Engineer: The target is archaeal elongation factor 1-beta: MELNVVTTLRIMPTDPGIDLESIKEDLEEIVKQFGKIHKTEVKPVAFGLNSLEVVILLNDSKGGMEEIESRVRGLNGVGSVEVIDISRL

The starting binder is a nanobody, numbered sequentially along its chain: QVQLVESGGGLVQPGGSLRLSCAASGITFRDAVLGWYRQAPGKQRELVARSLDDDTTQYADSVKGRFTISRDNDKSTVYLQMNSLKPEDTAVYYCNILDFIEGTGRLRDSWGQGTQVTVSS

Co-folded model of the target and the binder:
Amino acid sequence: MELNVVTTLRIMPTDPGIDLESIKEDLEEIVKQFGKIHKTEVKPVAFGLNSLEVVILLNDSKGGMEEIESRVRGLNGVGSVEVIDISRL
Amino acid sequence: QVQLVESGGGLVQPGGSLRLSCAASGITFRDAVLGWYRQAPGKQRELVARSLDDDTTQYADSVKGRFTISRDNDKSTVYLQMNSLKPEDTAVYYCNILDFIEGTGRLRDSWGQGTQVTVSS
């Protein structure tokens, strides 16, 4: 499987009490079907609320990006998913 | 701000070896996706080798087993060891670095000026 796309996602939890580490674990299970997580960062967004920014390397030959976005939006504790940037390798 | 300095190109006989270097400054090198591309006259630029991270590399089929990409994160330098060179490897070789701009979530794509490799029989 050739990794041919790199993207940065910003994942917003529904509440400040959401365990971002649990989201990271679920994300890894989703992403590994299409590629790998390159790096993650926790960034403050507002009082007490943090976002999870994730750089993903993936193969997008069969719509892998769309599938990842859809499944991540469906995870417990995820309020929103934004594609910050995307580039073909 | 970002600077890429390529070196190591030259003229070599078939079967010979060269090592290309690309030294980078102004980036977070450890997280960067590193690549070597080449462009022969009249042809499109093509991927030669890519280092996605410390553990994952990709190669064009035409160079597998002959070329090795490596990275030295402490020196912010990516290398291409080219062995068993053939006339069809003649091209301008370009360093490519894709890094993560801190604080923005944006990707930055940087290219070297190129270094000529000529394999002459």

Analyst: All structures and binding effects here come from computer prediction, not laboratory measurement.

Engineer: Is the L98F mutant, in the binder's CDR3, likely to gain or lose affinity?

Analyst: Likely neither; predicted affinity holds, so we keep the starting design. Leucine rests against target V6, while phenylalanine meets target L89 instead. Trading one hydrophobic partner for another seems an even exchange, despite added contacts nearby, including a salt bridge from binder R50 to target E2.

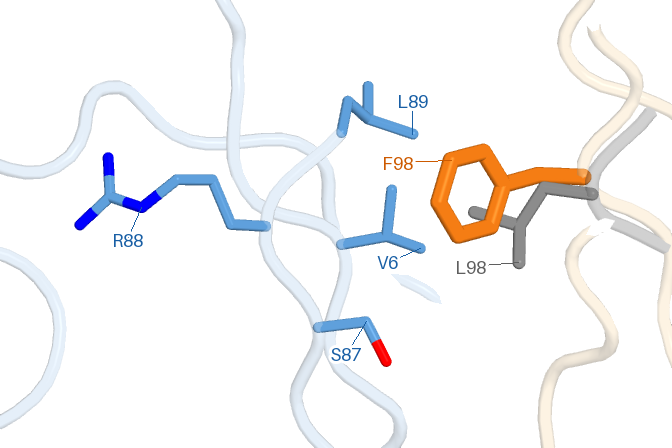
L98F near target V6, S87, R88 and L89, with the old side chain gray, the new one orange and target residues blue. These views use one predicted model apiece and draw its polar contacts as dashes; some don't hold up in repeat predictions, and the text doesn't count them.

Engineer: Would F100L, G105S and R106E together, all in CDR3, leave binding unaffected?

Analyst: No, predicted binding drops sharply. Originally, F100 lies against target K39 and V55, the G105 backbone hydrogen-bonds to target T8, and R106 grazes target I84 and D85. The mutant has no reliable modelled placement, and the blame cannot be divided among its replacements.

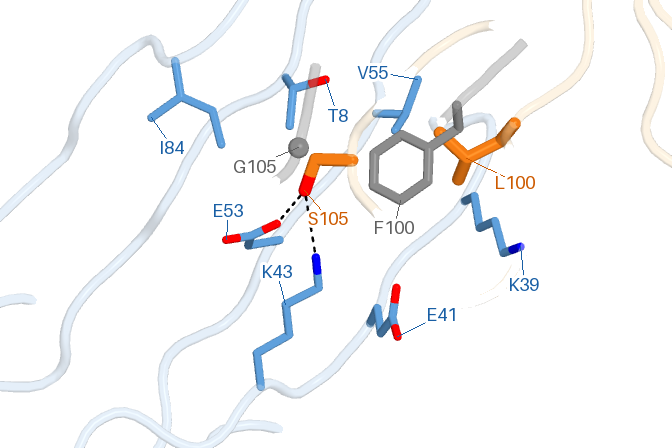
G105S and F100L near target T8, K39, V55 and I84.

Engineer: Assume L52Y is introduced in CDR2. Is binding predicted to drop?

Analyst: Yes, steeply. Leucine nestles against target L3 and L57, whereas with tyrosine the complex cannot be modelled with confidence. A larger ring with a polar hydroxyl may fit poorly against those leucines.

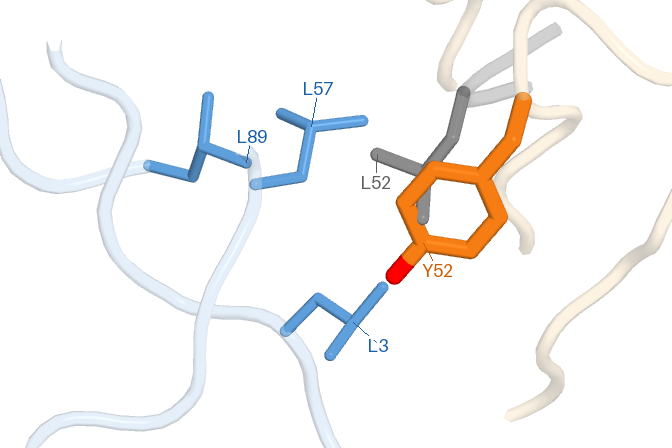
L52Y near target L3, L57 and L89.

Engineer: Does G105E make the association less stable?

Analyst: Yes, far less stable in the prediction, with no dependable binding arrangement. Glycine brings its backbone to target T8, on a strand. That approach may require the absence of a side chain, or a backbone shape that glycine adopts most easily.

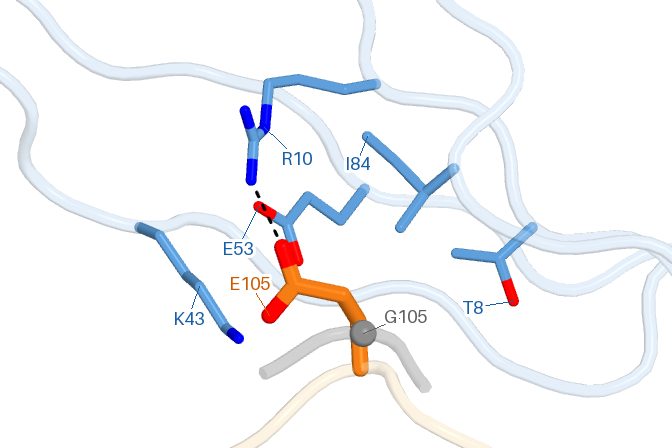
G105E near target T8, R10, E53 and I84.

Engineer: What is the expected affinity change for D31V, in CDR1?

Analyst: A clear predicted decrease. Valine preserves the backbone hydrogen bond to target H38 but gives up aspartate's salt bridge and packing with target K39. Losing the negative charge beside that lysine is the likely cost.

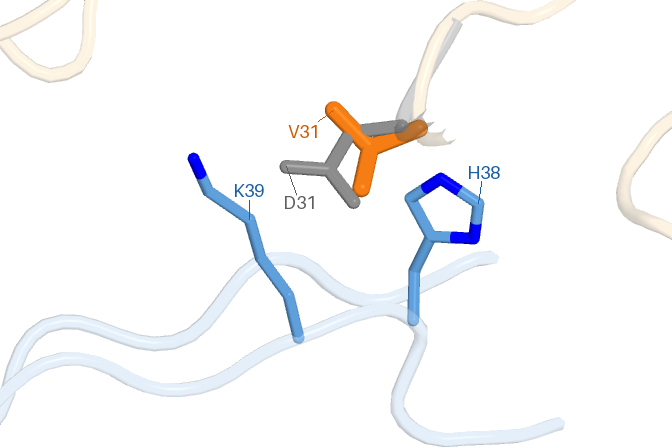
D31V near target H38 and K39.

Engineer: Should L52F and D53S in CDR2, with G103S in CDR3, go into affinity maturation?

Analyst: No; they are predicted to weaken binding. F52 still meets target L3 and L57, and position 103 still just brushes target K43. S53 exchanges a salt bridge with target K36 for a hydrogen bond to target H38, although binder D54 takes over the bridge. Binder E102 also nears the like-charged target E41. Any of these shifts could contribute.

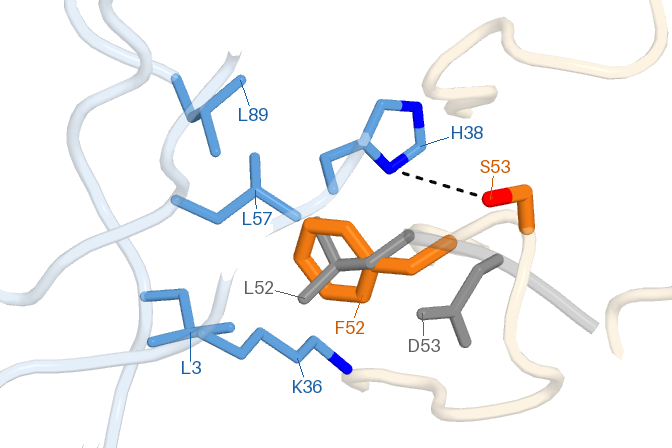
L52F and D53S near target L3, K36, H38 and L57.

Engineer: Is G105R likely to gain or lose affinity?

Analyst: Likely to lose a great deal, and the prediction settles on no convincing complex. Both charges have now done badly in place of the glycine that bonds to target T8, suggesting a problem of space or backbone shape.

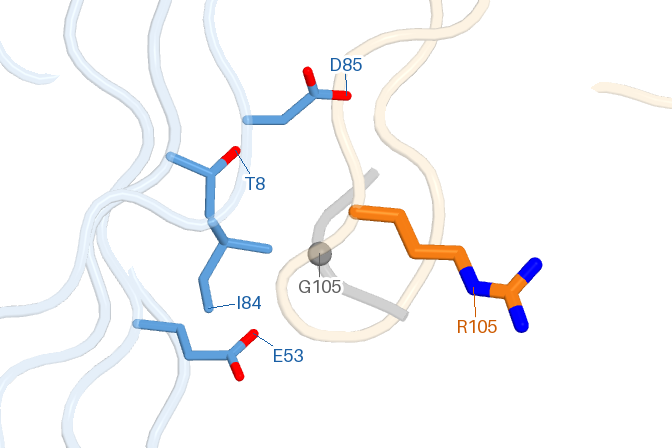
G105R laid onto the earlier design's pose, near target T8, E53, I84 and D85.

Engineer: Is it true that L107F, in CDR3, would leave binding unaffected?

Analyst: No, predicted binding rises, making this the best design so far. Phenylalanine retains leucine's contacts with target V6, D85 and S87, including the backbone hydrogen bond to D85, and also reaches target T7 and I86. The broad ring probably covers these strands more fully.

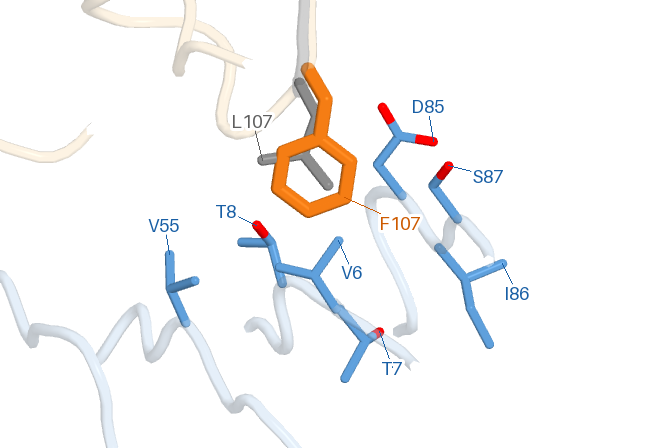
L107F near target V6, T7, D85, I86 and S87.

Engineer: Assume D109R is added to that, also in CDR3. Is binding predicted to drop?

Analyst: No, it is predicted to rise, so R109 joins F107 in the best design so far. Aspartate has no lasting target contact, but the longer arginine hydrogen-bonds to the backbone of target R88, a plausible source of the gain. Meanwhile, binder L52 picks up target L89, and binder L98 leaves target V6.

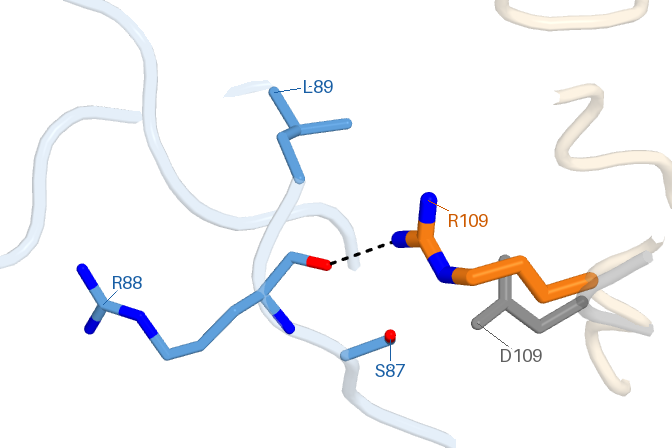
D109R near target S87, R88 and L89.

Engineer: Do D53N, F107Q and R109H together make the association less stable?

Analyst: Yes, much less stable, as modelled. N53 moves to target H38, abandoning the salt bridge with target K36, and binder T56 loses K36 too. Q107 forms hydrogen bonds with target V6, T8 and S87 but stops packing against T7, V55 and I86. H109 bonds to target S87 instead of R88. The new polar contacts apparently cannot repay the combined losses.

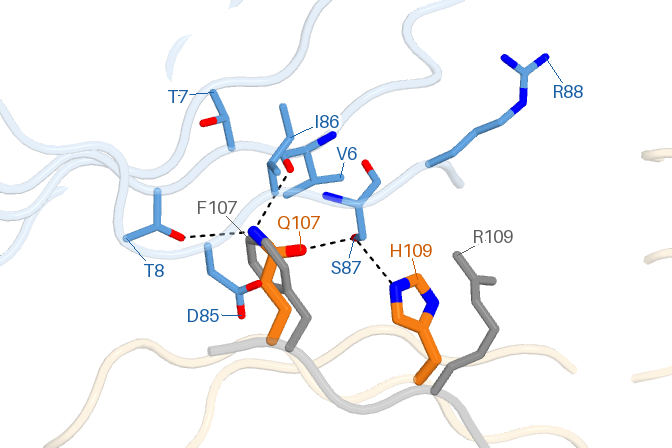
F107Q and R109H near target V6, T8, S87 and R88.

Engineer: What is the expected affinity change for F100N, F107K and R109H together?

Analyst: A large predicted decrease, with no trustworthy docking. In the best design so far, both phenylalanines lie against target V6 and V55, and R109 bonds to target R88. Putting polar or charged groups against those valines may be costly, though no replacement is isolated here.

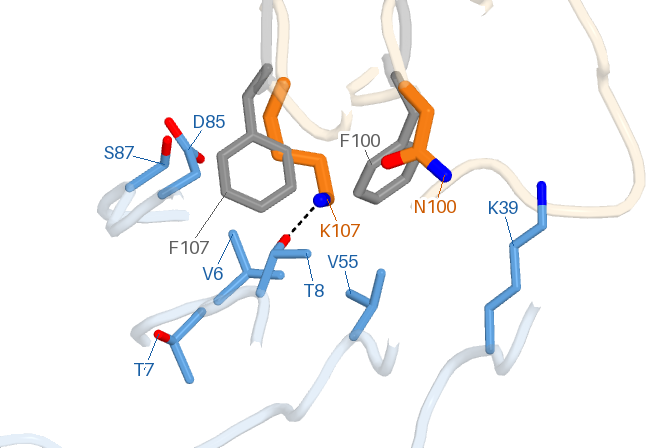
F107K and F100N near target V6, K39, V55 and D85.

Engineer: Should the mutant with V33N in CDR1, L52M and G103E go forward?

Analyst: No; it is predicted to undermine binding severely, and its position on the target is uncertain. Beforehand, V33 and L52 both touch target L89, L52 also meets target L3, and G103 skims target K43. Disturbing that hydrophobic cluster is one possible cause.

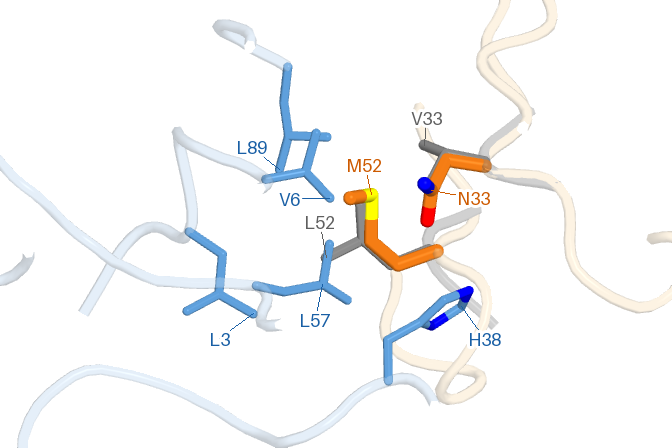
L52M and V33N laid onto the earlier design's pose, near target L3, V6, L57 and L89.

Engineer: Is A32S, in CDR1, likely to gain or lose affinity?

Analyst: Likely neither; predicted affinity stays level, and A32 is kept. Neither side chain makes steady contact with the target, so the added hydroxyl presumably has little to affect.

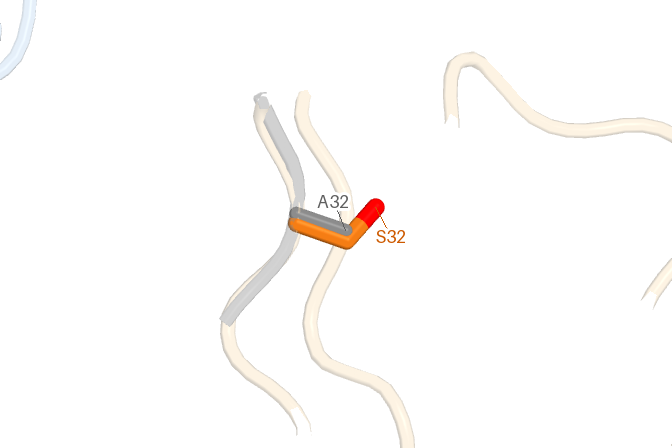
A32S, with no target residue close enough to be drawn.

Engineer: Would reverting with F107L leave binding unaffected?

Analyst: No, predicted binding drops. Leucine keeps the backbone bond to target D85 and touches target S87, but no longer reaches target T7 or V55. Binder R106 also stops packing against D85. This supports the value of the ring's wider coverage.

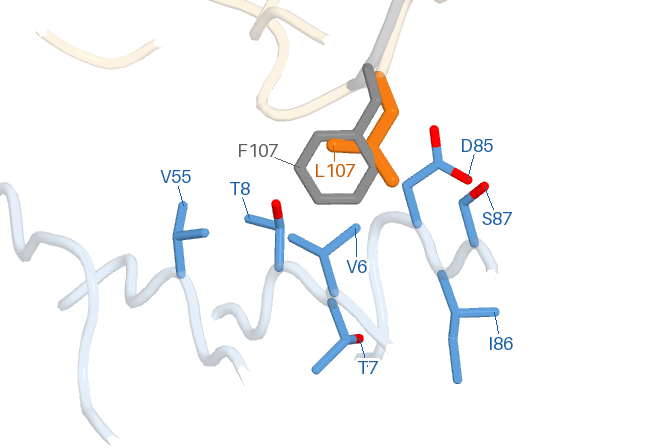
F107L near target V6, T7, V55, D85 and S87.

Engineer: Assume G105R, F107M and R109Q are introduced together. Is binding predicted to drop?

Analyst: Yes, plainly. R105 forms a salt bridge with target E53, but sits beside the like-charged target R10 and loses the backbone bond to target T8. M107 lacks the ring's contacts with target V55 and I86, while Q109 keeps the bond to target R88 and adds one to S87. The losses seem to outweigh the gains.

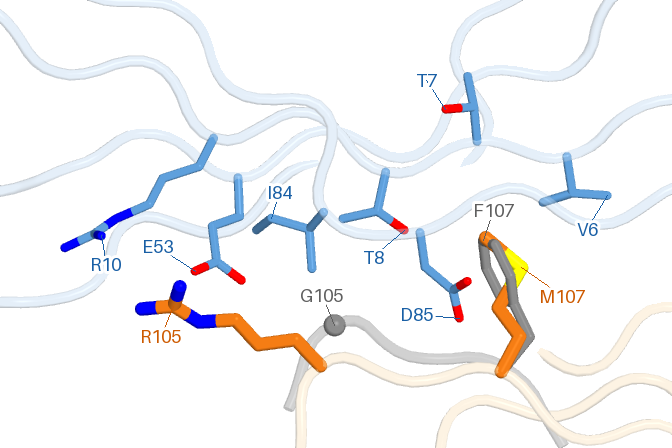
F107M and G105R near target V6, T8, R10, E53 and D85.

Engineer: Does G105R alone, on the best design so far, make the association less stable?

Analyst: Yes, the predicted loss is large. The backbone bond to target T8 disappears, and arginine only grazes target T8, E53, I84 and D85. Even with F107 and R109 present, this position appears to need glycine.

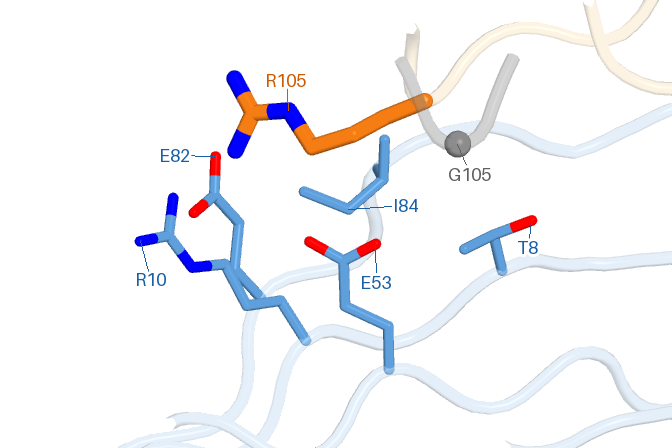
G105R near target T8, R10, E53 and I84.

Engineer: What is the expected affinity change for V33I, R50I in CDR2, and F100V together?

Analyst: A predicted increase, so all three enter the best design so far. I33 keeps target L89 and extends to target V6. I50 stays against L89, though without arginine's hydrogen bond to its backbone. V100 gives up phenylalanine's packing and only brushes target V55. Elsewhere, binder R109 gains a bond to target S87. Better hydrophobic fit around V6 and L89 may explain the result, but no single replacement can be credited.

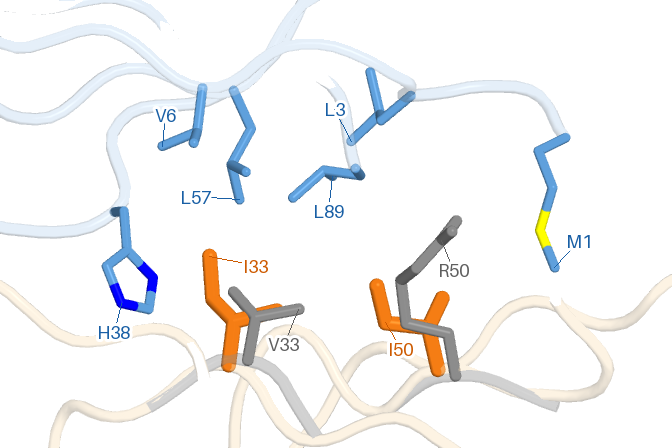
V33I and R50I near target L3, V6, L57 and L89.

Engineer: Should Y59F, in CDR2, go into affinity maturation?

Analyst: It is optional; predicted binding is essentially unchanged, and Y59 stays. Neither ring holds a steady target contact, so removing the hydroxyl probably matters little.

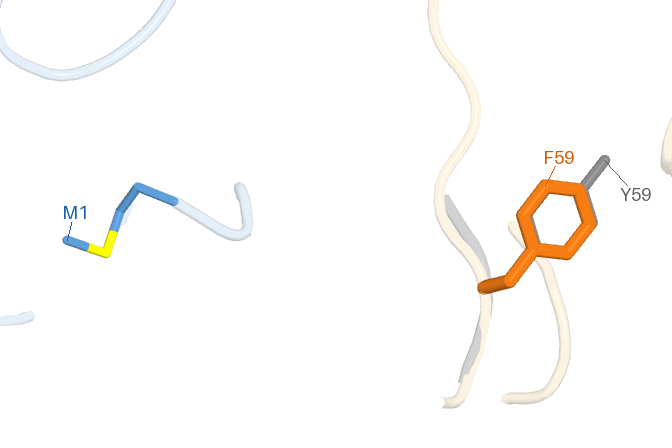
Y59F near target M1.

Engineer: Which design is best overall?

Analyst: The one carrying V33I, R50I, F100V, L107F and D109R. It has a confidently modelled interface and is predicted to bind far better than the start.

Its sequence is: QVQLVESGGGLVQPGGSLRLSCAASGITFRDAILGWYRQAPGKQRELVAISLDDDTTQYADSVKGRFTISRDNDKSTVYLQMNSLKPEDTAVYYCNILDVIEGTGRFRRSWGQGTQVTVSS

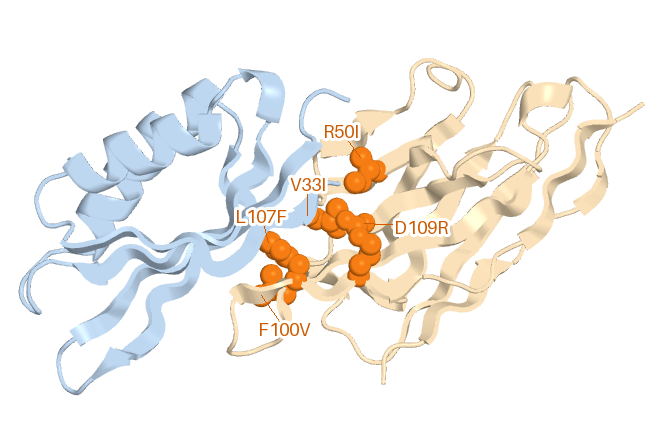
The whole final complex, with the target pale blue, the binder pale orange and side chains that differ from the start as orange spheres.

Engineer: What does this target want from a binder?

Analyst: The predictions favor hydrophobic cover over its strands and neighboring loop residues. That means an aromatic ring at binder 107 against target V6, T7, V55, D85 and I86, and leucine at binder 52 against target L3 and L57. Isoleucines at binder 33 and 50 suit target L89, though their support comes only as a package with V100.

Around that core, they favor binder D31 paired with target K39, binder D53 and T56 engaging target K36, and binder R109 reaching target S87 and the R88 backbone. Glycine belongs at binder 105, with its backbone bonded to target T8.

They argue against adding a side chain at 105, putting tyrosine at 52, shrinking the ring at 107 or removing the charge at 31. Combinations that put polar groups into the hydrophobic contacts also fare badly, even when new hydrogen bonds form.